# Recognition of a mixed hydrophobic and acidic surface by a nanobody

A surface that sets hydrophobic side chains among carboxylates poses a double problem: a partner must exclude water from the greasy parts without leaving the charged groups buried and unsatisfied. The site studied here, on the starvation-inducible DNA-binding protein of an unclassified Rhizobium, was of this kind, with helices bearing aliphatic, aromatic and acidic residues, flanked by polar loops.

Target sequence: MEEVWPEPKRITSGKKSTRLKVVETRNVAAALTGLIADFFALYLKTKNFRWHVSGSHFREYHLLLDEQSAQILAAVEPMAARVRKLGATTLRSVGHVARLQRLLDNDQHYLEPRQMIAELLDDNRQIVDLLREAYELCNDNGDFVSLNLISDFTDDAEGRAWVLLSITQDENDE

Starting nanobody (VHH): DVQLQASGGGSVQAGGSLRLSCVASQNVLSFEFVGWYRQVPGSQRERVALIVQRYRFYAGSVEGRFTISRDNAKNSIYLQMNNLKPEDSAVYYCRAKLERSYWGQGTQVTVSS

Predicted complex (target, then binder):
């Protein structure tokens, strides 16, 4: 005689949650992975300009660009860890960064410091726009943890853009 | 409305020093940035020094010779100019940025060889 026992009752909410989470997790993880690629590209460009900025006032530009590049790089680990917590994989190589980045590289062999600052300003503004798009995606998918990270990085990027803008406004007069 | 009063200009021999002062009508830490500019008649105004947050920037021609600073207790912005050269002769203007730029009235610096 086979015993009759009740089936586990934990399934309904887990099942619904798993289906929604799988679709929403892929969307958020993909958005964060794209941002990581852009952050790596911006990090490298900021270091490129830091290494190549010249002239007699280069020390203050070195300080600025070192601090901004460090802030940009510091955002990568939290985003990568978040992608892993969502159950997804993320970037694996320099080639993967190159395929996913939306920011443009600049391999010009010479730029004046003001051209470097103007380009970084435009890039940081583009990063703000990309972060805002990801913010809306996270909000629409109910991922408040990712949304909190993106909010912090948006504030950071707006702060970077603000300093860069102040430098360029001085040179262009109001 | 912000007012800036520049002073400290004058005549000095090459190799000499001057300290420019700019007194603001409000707290100098409240500005987005502050700076010093100079202009020779017939030329565009040239930025000499800038403070944005803790970062200080200088024109290449004055690097190592000029130092910009600010003193919140005195609502003042300073430009210490050392090892002055005849090519440093100009009218010097302080600038403070808030919703728009506010400019001092200028102070003449004349360096004779």

Every structure and binding verdict here came from computation, not experiment. Residues are numbered sequentially along each chain, not by an antibody scheme.

In the starting model, the nanobody's CDR2 lay across two helical stretches of the target, Glu60 to Glu67 and Trp162 to Ile167. CDR1 met the second of these, and CDR3 reached the acidic C-terminal tail. In each round, a script mutated the best design so far, called the reference, and only an improved variant replaced it.

## 1. Y55H+F57I

Binder Tyr55 lay against target Leu63, Leu64, Glu67 and Val163 and hydrogen-bonded to Glu67, while binder Phe57 rested on target Glu60, Tyr61 and Ile167. In terms of predicted binding, Y55H+F57I was a step backward from the reference. The variant could not be placed reliably on the target. Both replacements were smaller and may have covered the hydrophobic surface less well.

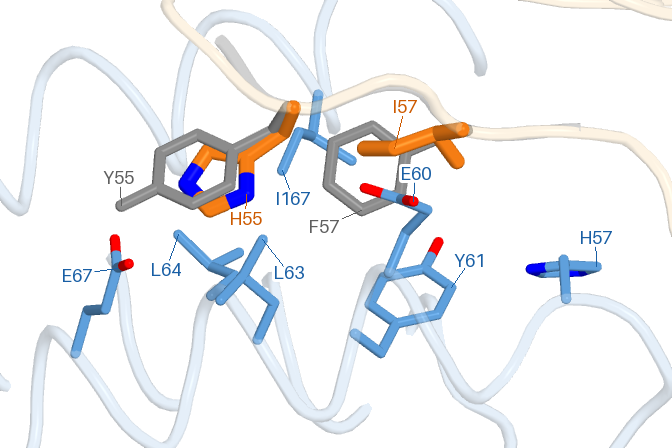
Y55H+F57I laid onto the reference pose near target Tyr61, Leu64, Glu67 and Ile167, with old side chains gray, new ones orange and target residues blue. Dashes in these pictures mark polar contacts in a single prediction; the text follows the consensus of the predictions, so the two can differ.

## 2. Y55F+R56H

Y55F removed the hydroxyl that bonded to target Glu67, and R56H replaced an arginine whose backbone bonded to target Glu60. The computed verdict was a probable impairment. No dependable binding geometry emerged. The missing hydroxyl was the more natural suspect, since a backbone hydrogen bond need not depend on the side chain.

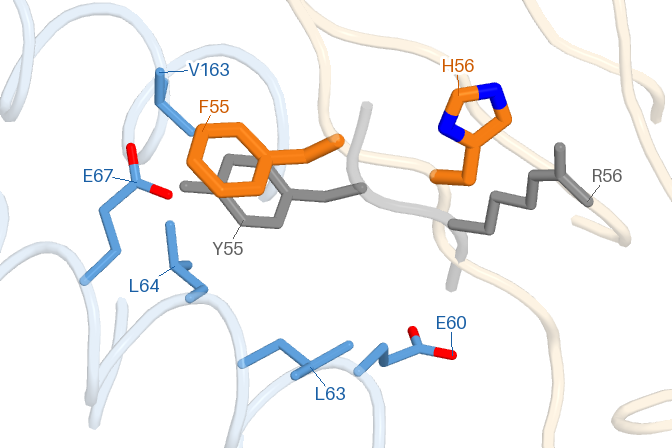
Y55F+R56H beside target Glu60, Leu63, Leu64, Glu67 and Val163.

## 3. E32R+Y55F+R56H

The same pair was joined by a charge reversal at binder Glu32, a CDR1 residue touching target Trp162. The model estimated that the combination diminished binding. The complex was again poorly defined, so E32R did not rescue the pair.

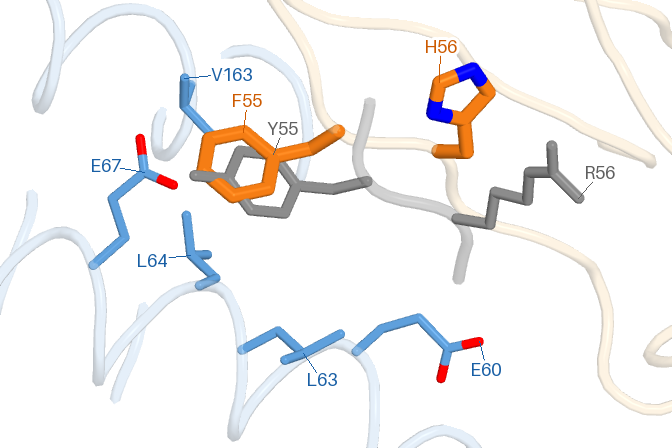
The Y55F+R56H portion of the variant, with target Glu60, Leu64 and Glu67.

## 4. F33Y+Y55F+R56H

This time the pair came with a hydroxyl added to binder Phe33, which contacted target Ser166. Predicted binding fell below that of the reference. Without a trustworthy pose, the effect of F33Y could not be separated from that of its companions.

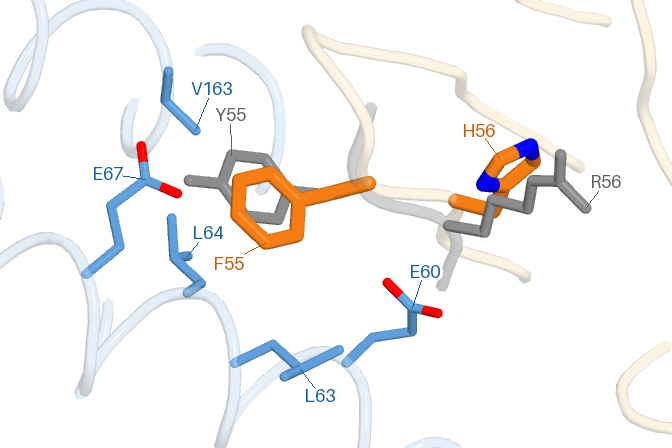
Y55F+R56H in this variant, with target Glu60, Leu63, Glu67 and Val163.

## 5. E32L+Y55G+F57L

Leucine replaced binder Glu32 beside target Trp162, while glycine and leucine replaced the CDR2 rings that spanned the target helices. The prediction was a probable loss of binding. The model found no convincing placement. Glycine left no side chain to cover target Leu63 and Leu64 and may have loosened the loop, though the leucines could also have contributed.

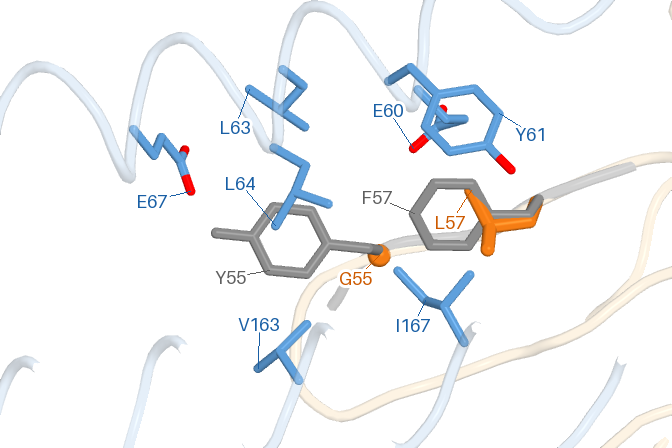
Y55G+F57L laid onto the reference pose among target Tyr61, Leu63, Leu64 and Ile167.

## 6. F57V

Binder Phe57, in contact with target Glu60, Tyr61 and Ile167, was changed alone. By the model's estimate, F57V weakened binding, and the starting design remained the reference. This mutation sufficed to make the pose uncertain. A short, branched valine probably could not bridge target Tyr61 and Ile167 as the ring had.

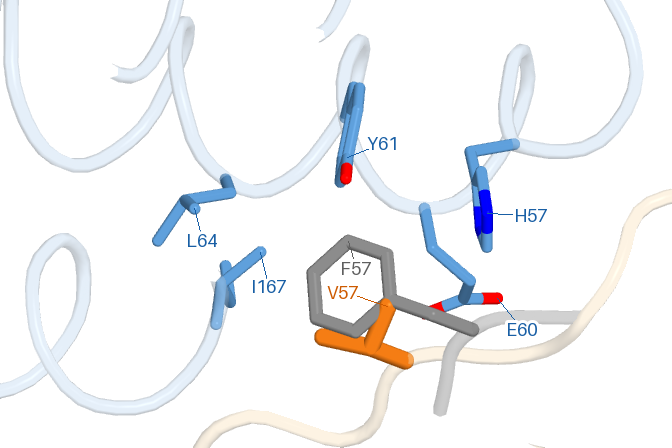
F57V with target His57, Glu60, Tyr61, Leu64 and Ile167.

## 7. E32R+L50W+E99R

Binder Glu32 touched target Trp162, binder Leu50 leaned on target Ile167, and Glu99 in CDR3 had no persistent partner. In terms of predicted binding, E32R+L50W+E99R was a large improvement, and all three mutations entered the reference.

The new Trp50 hydrogen-bonded to the backbone of target Ile167, Arg32 stayed against target Trp162, and Arg99 still lacked a steady contact. The pose shifted: binder Phe33 moved from target Ser166 to Trp162, and binder Val52 gained target Ile167. Binder Tyr55 traded packing against target Glu67 for Glu60, and binder Gln53 left target Trp162.

An indole offers an NH donor that leucine lacks, and exchanging glutamates for arginines should suit an acidic site. Either effect, or both, could have produced the gain.

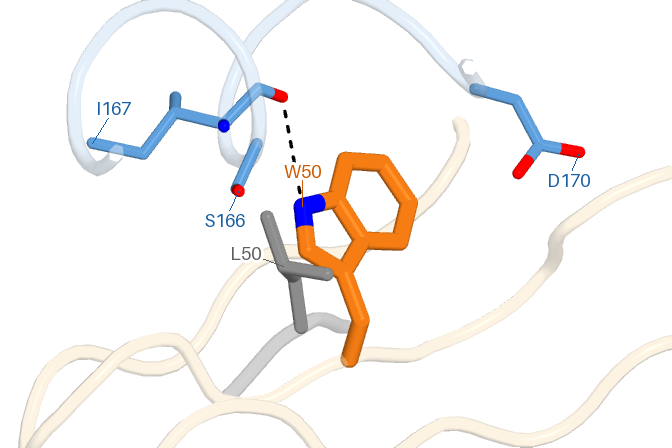
L50W beside target Ser166, Ile167 and Asp170.

## 8. F33Y+R56H

Binder Phe33 now lay on target Trp162, and binder Arg56 only grazed target His57 and Glu60. The computed verdict on F33Y+R56H was a probable improvement, and both were carried forward. Tyr33 kept the tryptophan contact, while His56 made a backbone hydrogen bond to target Glu60, perhaps reflecting a better-seated loop. Both had appeared in round 4, which cast further suspicion on Y55F there, although the background differed.

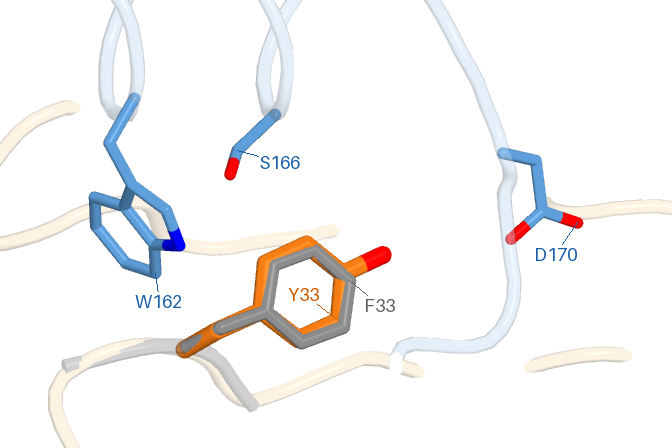
F33Y with target Trp162, Ser166 and Asp170.

## 9. V52I+F57L+R99W

Binder Val52 nestled among target Trp162, Val163, Ser166 and Ile167. Binder Phe57 met target His57, Tyr61 and Ile167, and binder Arg99 brushed target Asp173. The model estimated that mutating all three sharply diminished binding. No credible pose remained. Losing the Phe57 ring had been costly before, but crowding at position 52 or the lost charge at 99 may have added to the damage.

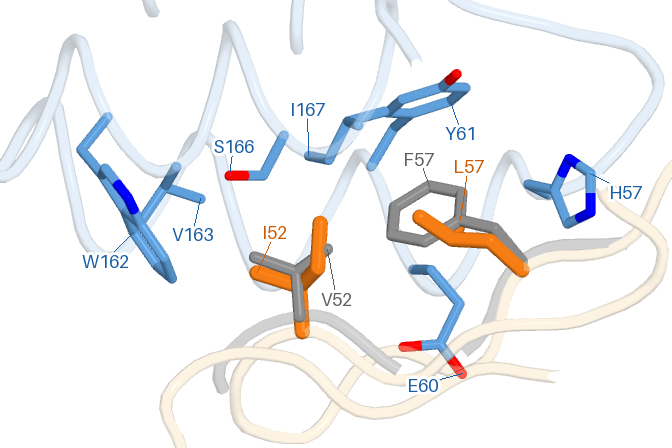
V52I+F57L laid onto the reference pose near target Tyr61, Trp162, Val163 and Ile167.

## 10. R54E+Y58W+R95K

Binder Arg54 formed a salt bridge with target Glu67, and the backbone of binder Tyr58 bonded to target His57. In CDR3, Arg95 paired with target Asp170 and hydrogen-bonded to target Asn172. For predicted binding, these mutations were a step backward.

Glu54 put a negative charge close to target Glu67. Trp58 kept the backbone bond and added contact with target His57, whereas Lys95 kept the salt bridge but lost target Asn172. Binder Glu63 also lost its hydrogen bond to target Ser56. Charge repulsion and the lost bonds were both plausible causes.

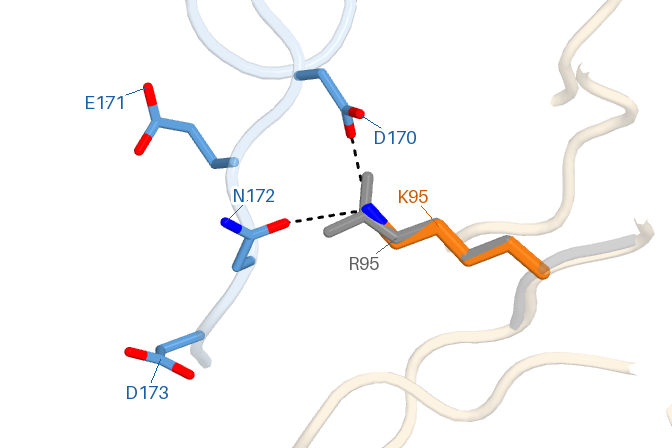
R95K beside target Asp170, Glu171, Asn172 and Asp173.

## 11. R54K+K97R

Two basic binder residues exchanged identities: Arg54, paired with target Glu67, and Lys97, resting against target Asp173. The prediction was a probable wash, and the reference stood. Lys54 preserved its salt bridge, and Arg97 gained one with target Asp173. An ion pair on a presumably mobile, hydrated tail may have been worth little, or the mutations may have offset each other.

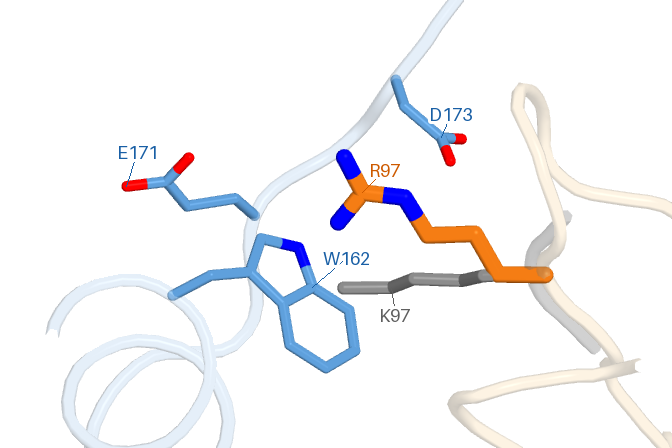
K97R with target Trp162, Glu171 and Asp173.

## 12. Y55R+Y58A

Binder Tyr55 covered target Glu60, Leu63 and Leu64 and bonded to Glu67, while binder Tyr58 held target His57 through a backbone bond. The model estimated that Y55R+Y58A greatly reduced binding. It gave no reliable arrangement of the complex. Despite the nearby carboxylates, arginine was probably a poor cover for the leucines, though the truncation at position 58 could have shared the blame.

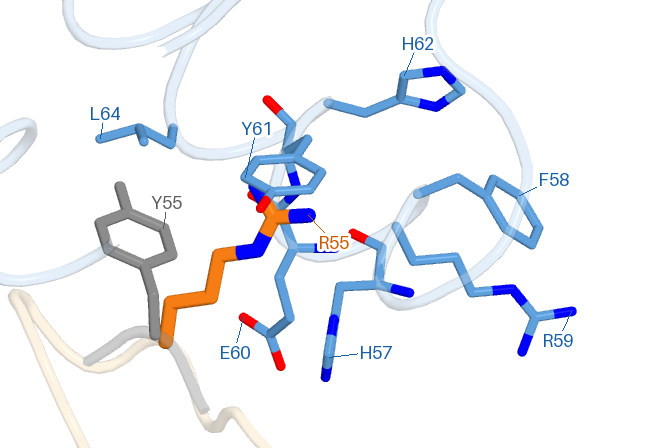
Y55R laid onto the reference pose near target His57, Glu60, Tyr61 and Leu64.

## 13. R54H

Binder Arg54, the salt-bridge partner of target Glu67, was replaced alone. In terms of predicted binding, R54H was an improvement, and it joined the reference. His54 hydrogen-bonded to the same glutamate, and neighboring Tyr55 gained contact with target Val163. A salt bridge was apparently dispensable here. The compact imidazole may have satisfied the carboxylate while letting the tyrosine settle more fully.

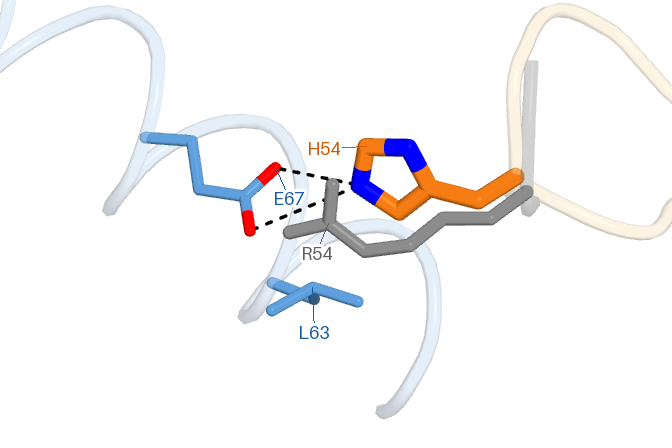
R54H beside target Leu63 and Glu67.

## 14. Y33N+F57I+S101K

Binder Tyr33 lay on target Trp162, binder Phe57 touched target His57, Glu60, Tyr61 and Ile167, and binder Ser101 had no lasting contact. The computed verdict on replacing them was a probable severe impairment. The variant's position could not be established. Removing two interfacial rings seemed a likelier cause than adding the peripheral lysine.

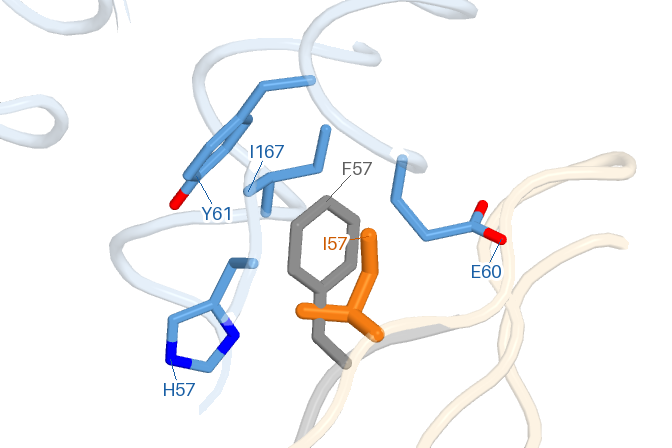
F57I with target His57, Glu60, Tyr61 and Ile167.

## 15. Y33Q

Here only binder Tyr33, against target Trp162, was changed. By the model's estimate, Y33Q weakened binding greatly. Gln33 made just glancing contact with target Trp162 and Ser166, and binder Trp50 lost its bond to the backbone of target Ile167. The ring thus appeared both to cover the target's tryptophan and to help keep Trp50 in position.

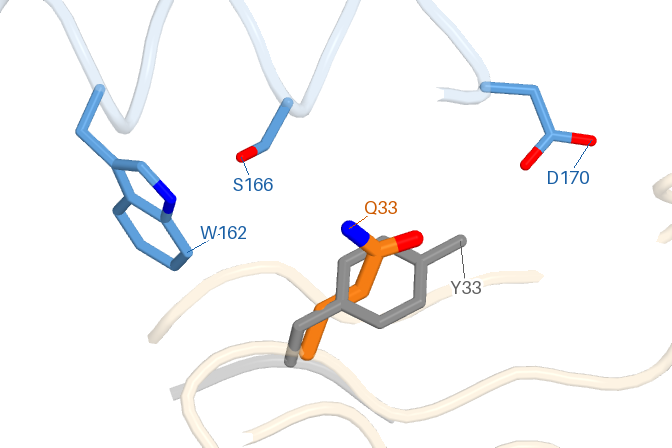
Y33Q with target Trp162, Ser166 and Asp170.

## 16. R32I+H56Y

Binder Arg32 lay against target Trp162, and binder His56 made its backbone bond to target Glu60. In predicted binding, R32I+H56Y was a step down from the reference. Both interactions survived in the variant, so the contacts did not explain the loss.

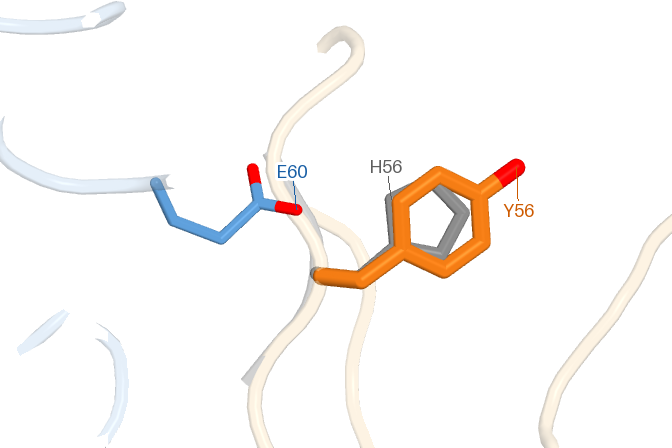
H56Y beside target Glu60.

## 17. R32F

An aromatic ring replaced binder Arg32 next to target Trp162. The prediction was a probable impairment. Phe32 still touched that tryptophan, but binder Val52 no longer did. The rigid ring may have disturbed local packing. A preference for positive charge, near an indole and on an acidic target, would also fit the other variants at this position.

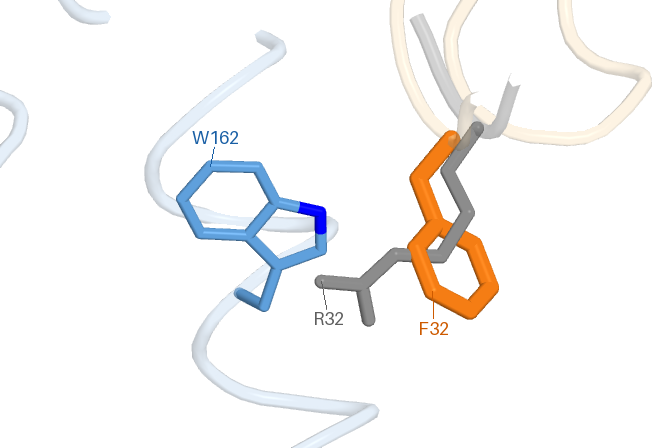
R32F beside target Trp162.

## 18. Y55F+S101P

Binder Tyr55 rested on target Leu63, Leu64 and Val163 and bonded to Glu67, while binder Ser101 remained unengaged. The model estimated that Y55F+S101P diminished binding, and the reference was kept. Phe55 contacted target Leu63, Leu64 and Glu67 but lost the hydrogen bond and the Val163 contact. Pro101 merely skimmed target Asn172 and Asp173. The result again suggested a role for the hydroxyl, although Y55F was never tested alone.

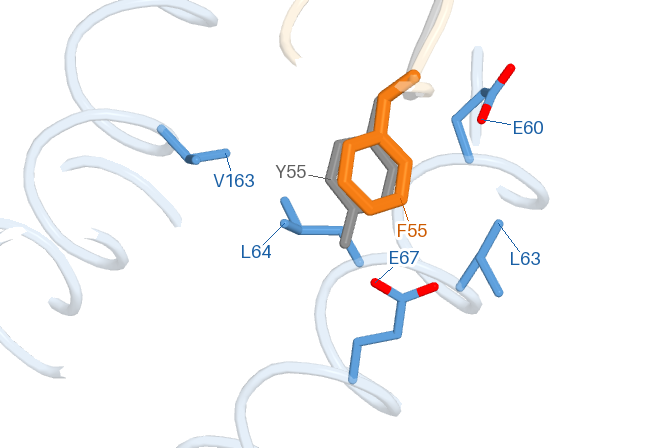
Y55F with target Glu60, Leu63, Leu64, Glu67 and Val163.

## What the target asked of a binder

The best design was the reference established in round 13, carrying E32R+F33Y+L50W+R54H+R56H+E99R. It was predicted to bind far better than the starting nanobody, and its interface was modelled with confidence.

Final sequence: DVQLQASGGGSVQAGGSLRLSCVASQNVLSFRYVGWYRQVPGSQRERVAWIVQHYHFYAGSVEGRFTISRDNAKNSIYLQMNNLKPEDSAVYYCRAKLRRSYWGQGTQVTVSS

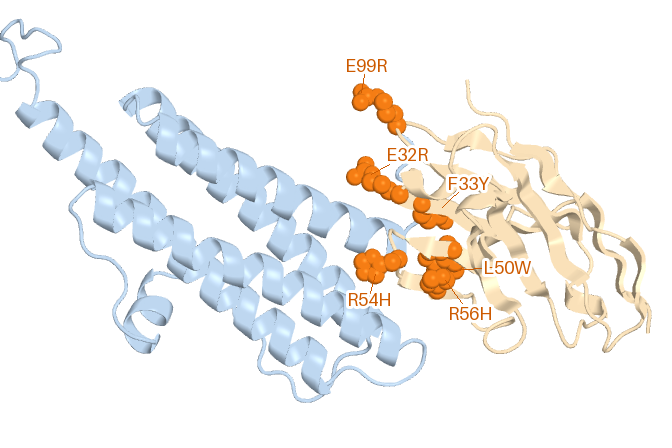
The final complex, with the target pale blue, the binder pale orange and the side chains that differ from the start as orange spheres.

The predictions favored an aromatic core in the binder: Tyr33 on target Trp162, Tyr55 across target Leu63, Leu64 and Val163 with its hydroxyl at Glu67, and Phe57 against target Tyr61 and Ile167. Single mutations supported the rings at 33 and 57, whereas the case for Tyr55 rested on combinations. Binder Val52 fitted against the target helix from Trp162 to Ile167, and binder Trp50, introduced only alongside other mutations, bonded to that helix's backbone.

Around this core, the predictions favored hydrogen-bond donors and cations, with binder His54 at target Glu67 and binder Arg32 at target Trp162. Binder Arg95 and the framework residues Tyr37 and Arg47 gathered around target Asp170, although their separate contributions were not tested. Binder positions 56 and 58 bonded through their backbones, and their side-chain preferences remained unresolved.

The changes to avoid, on this computed evidence, were replacing the core rings with smaller or charged side chains, removing the Tyr55 hydroxyl, putting a hydrophobic residue at binder position 32, and facing target Glu67 with another carboxylate.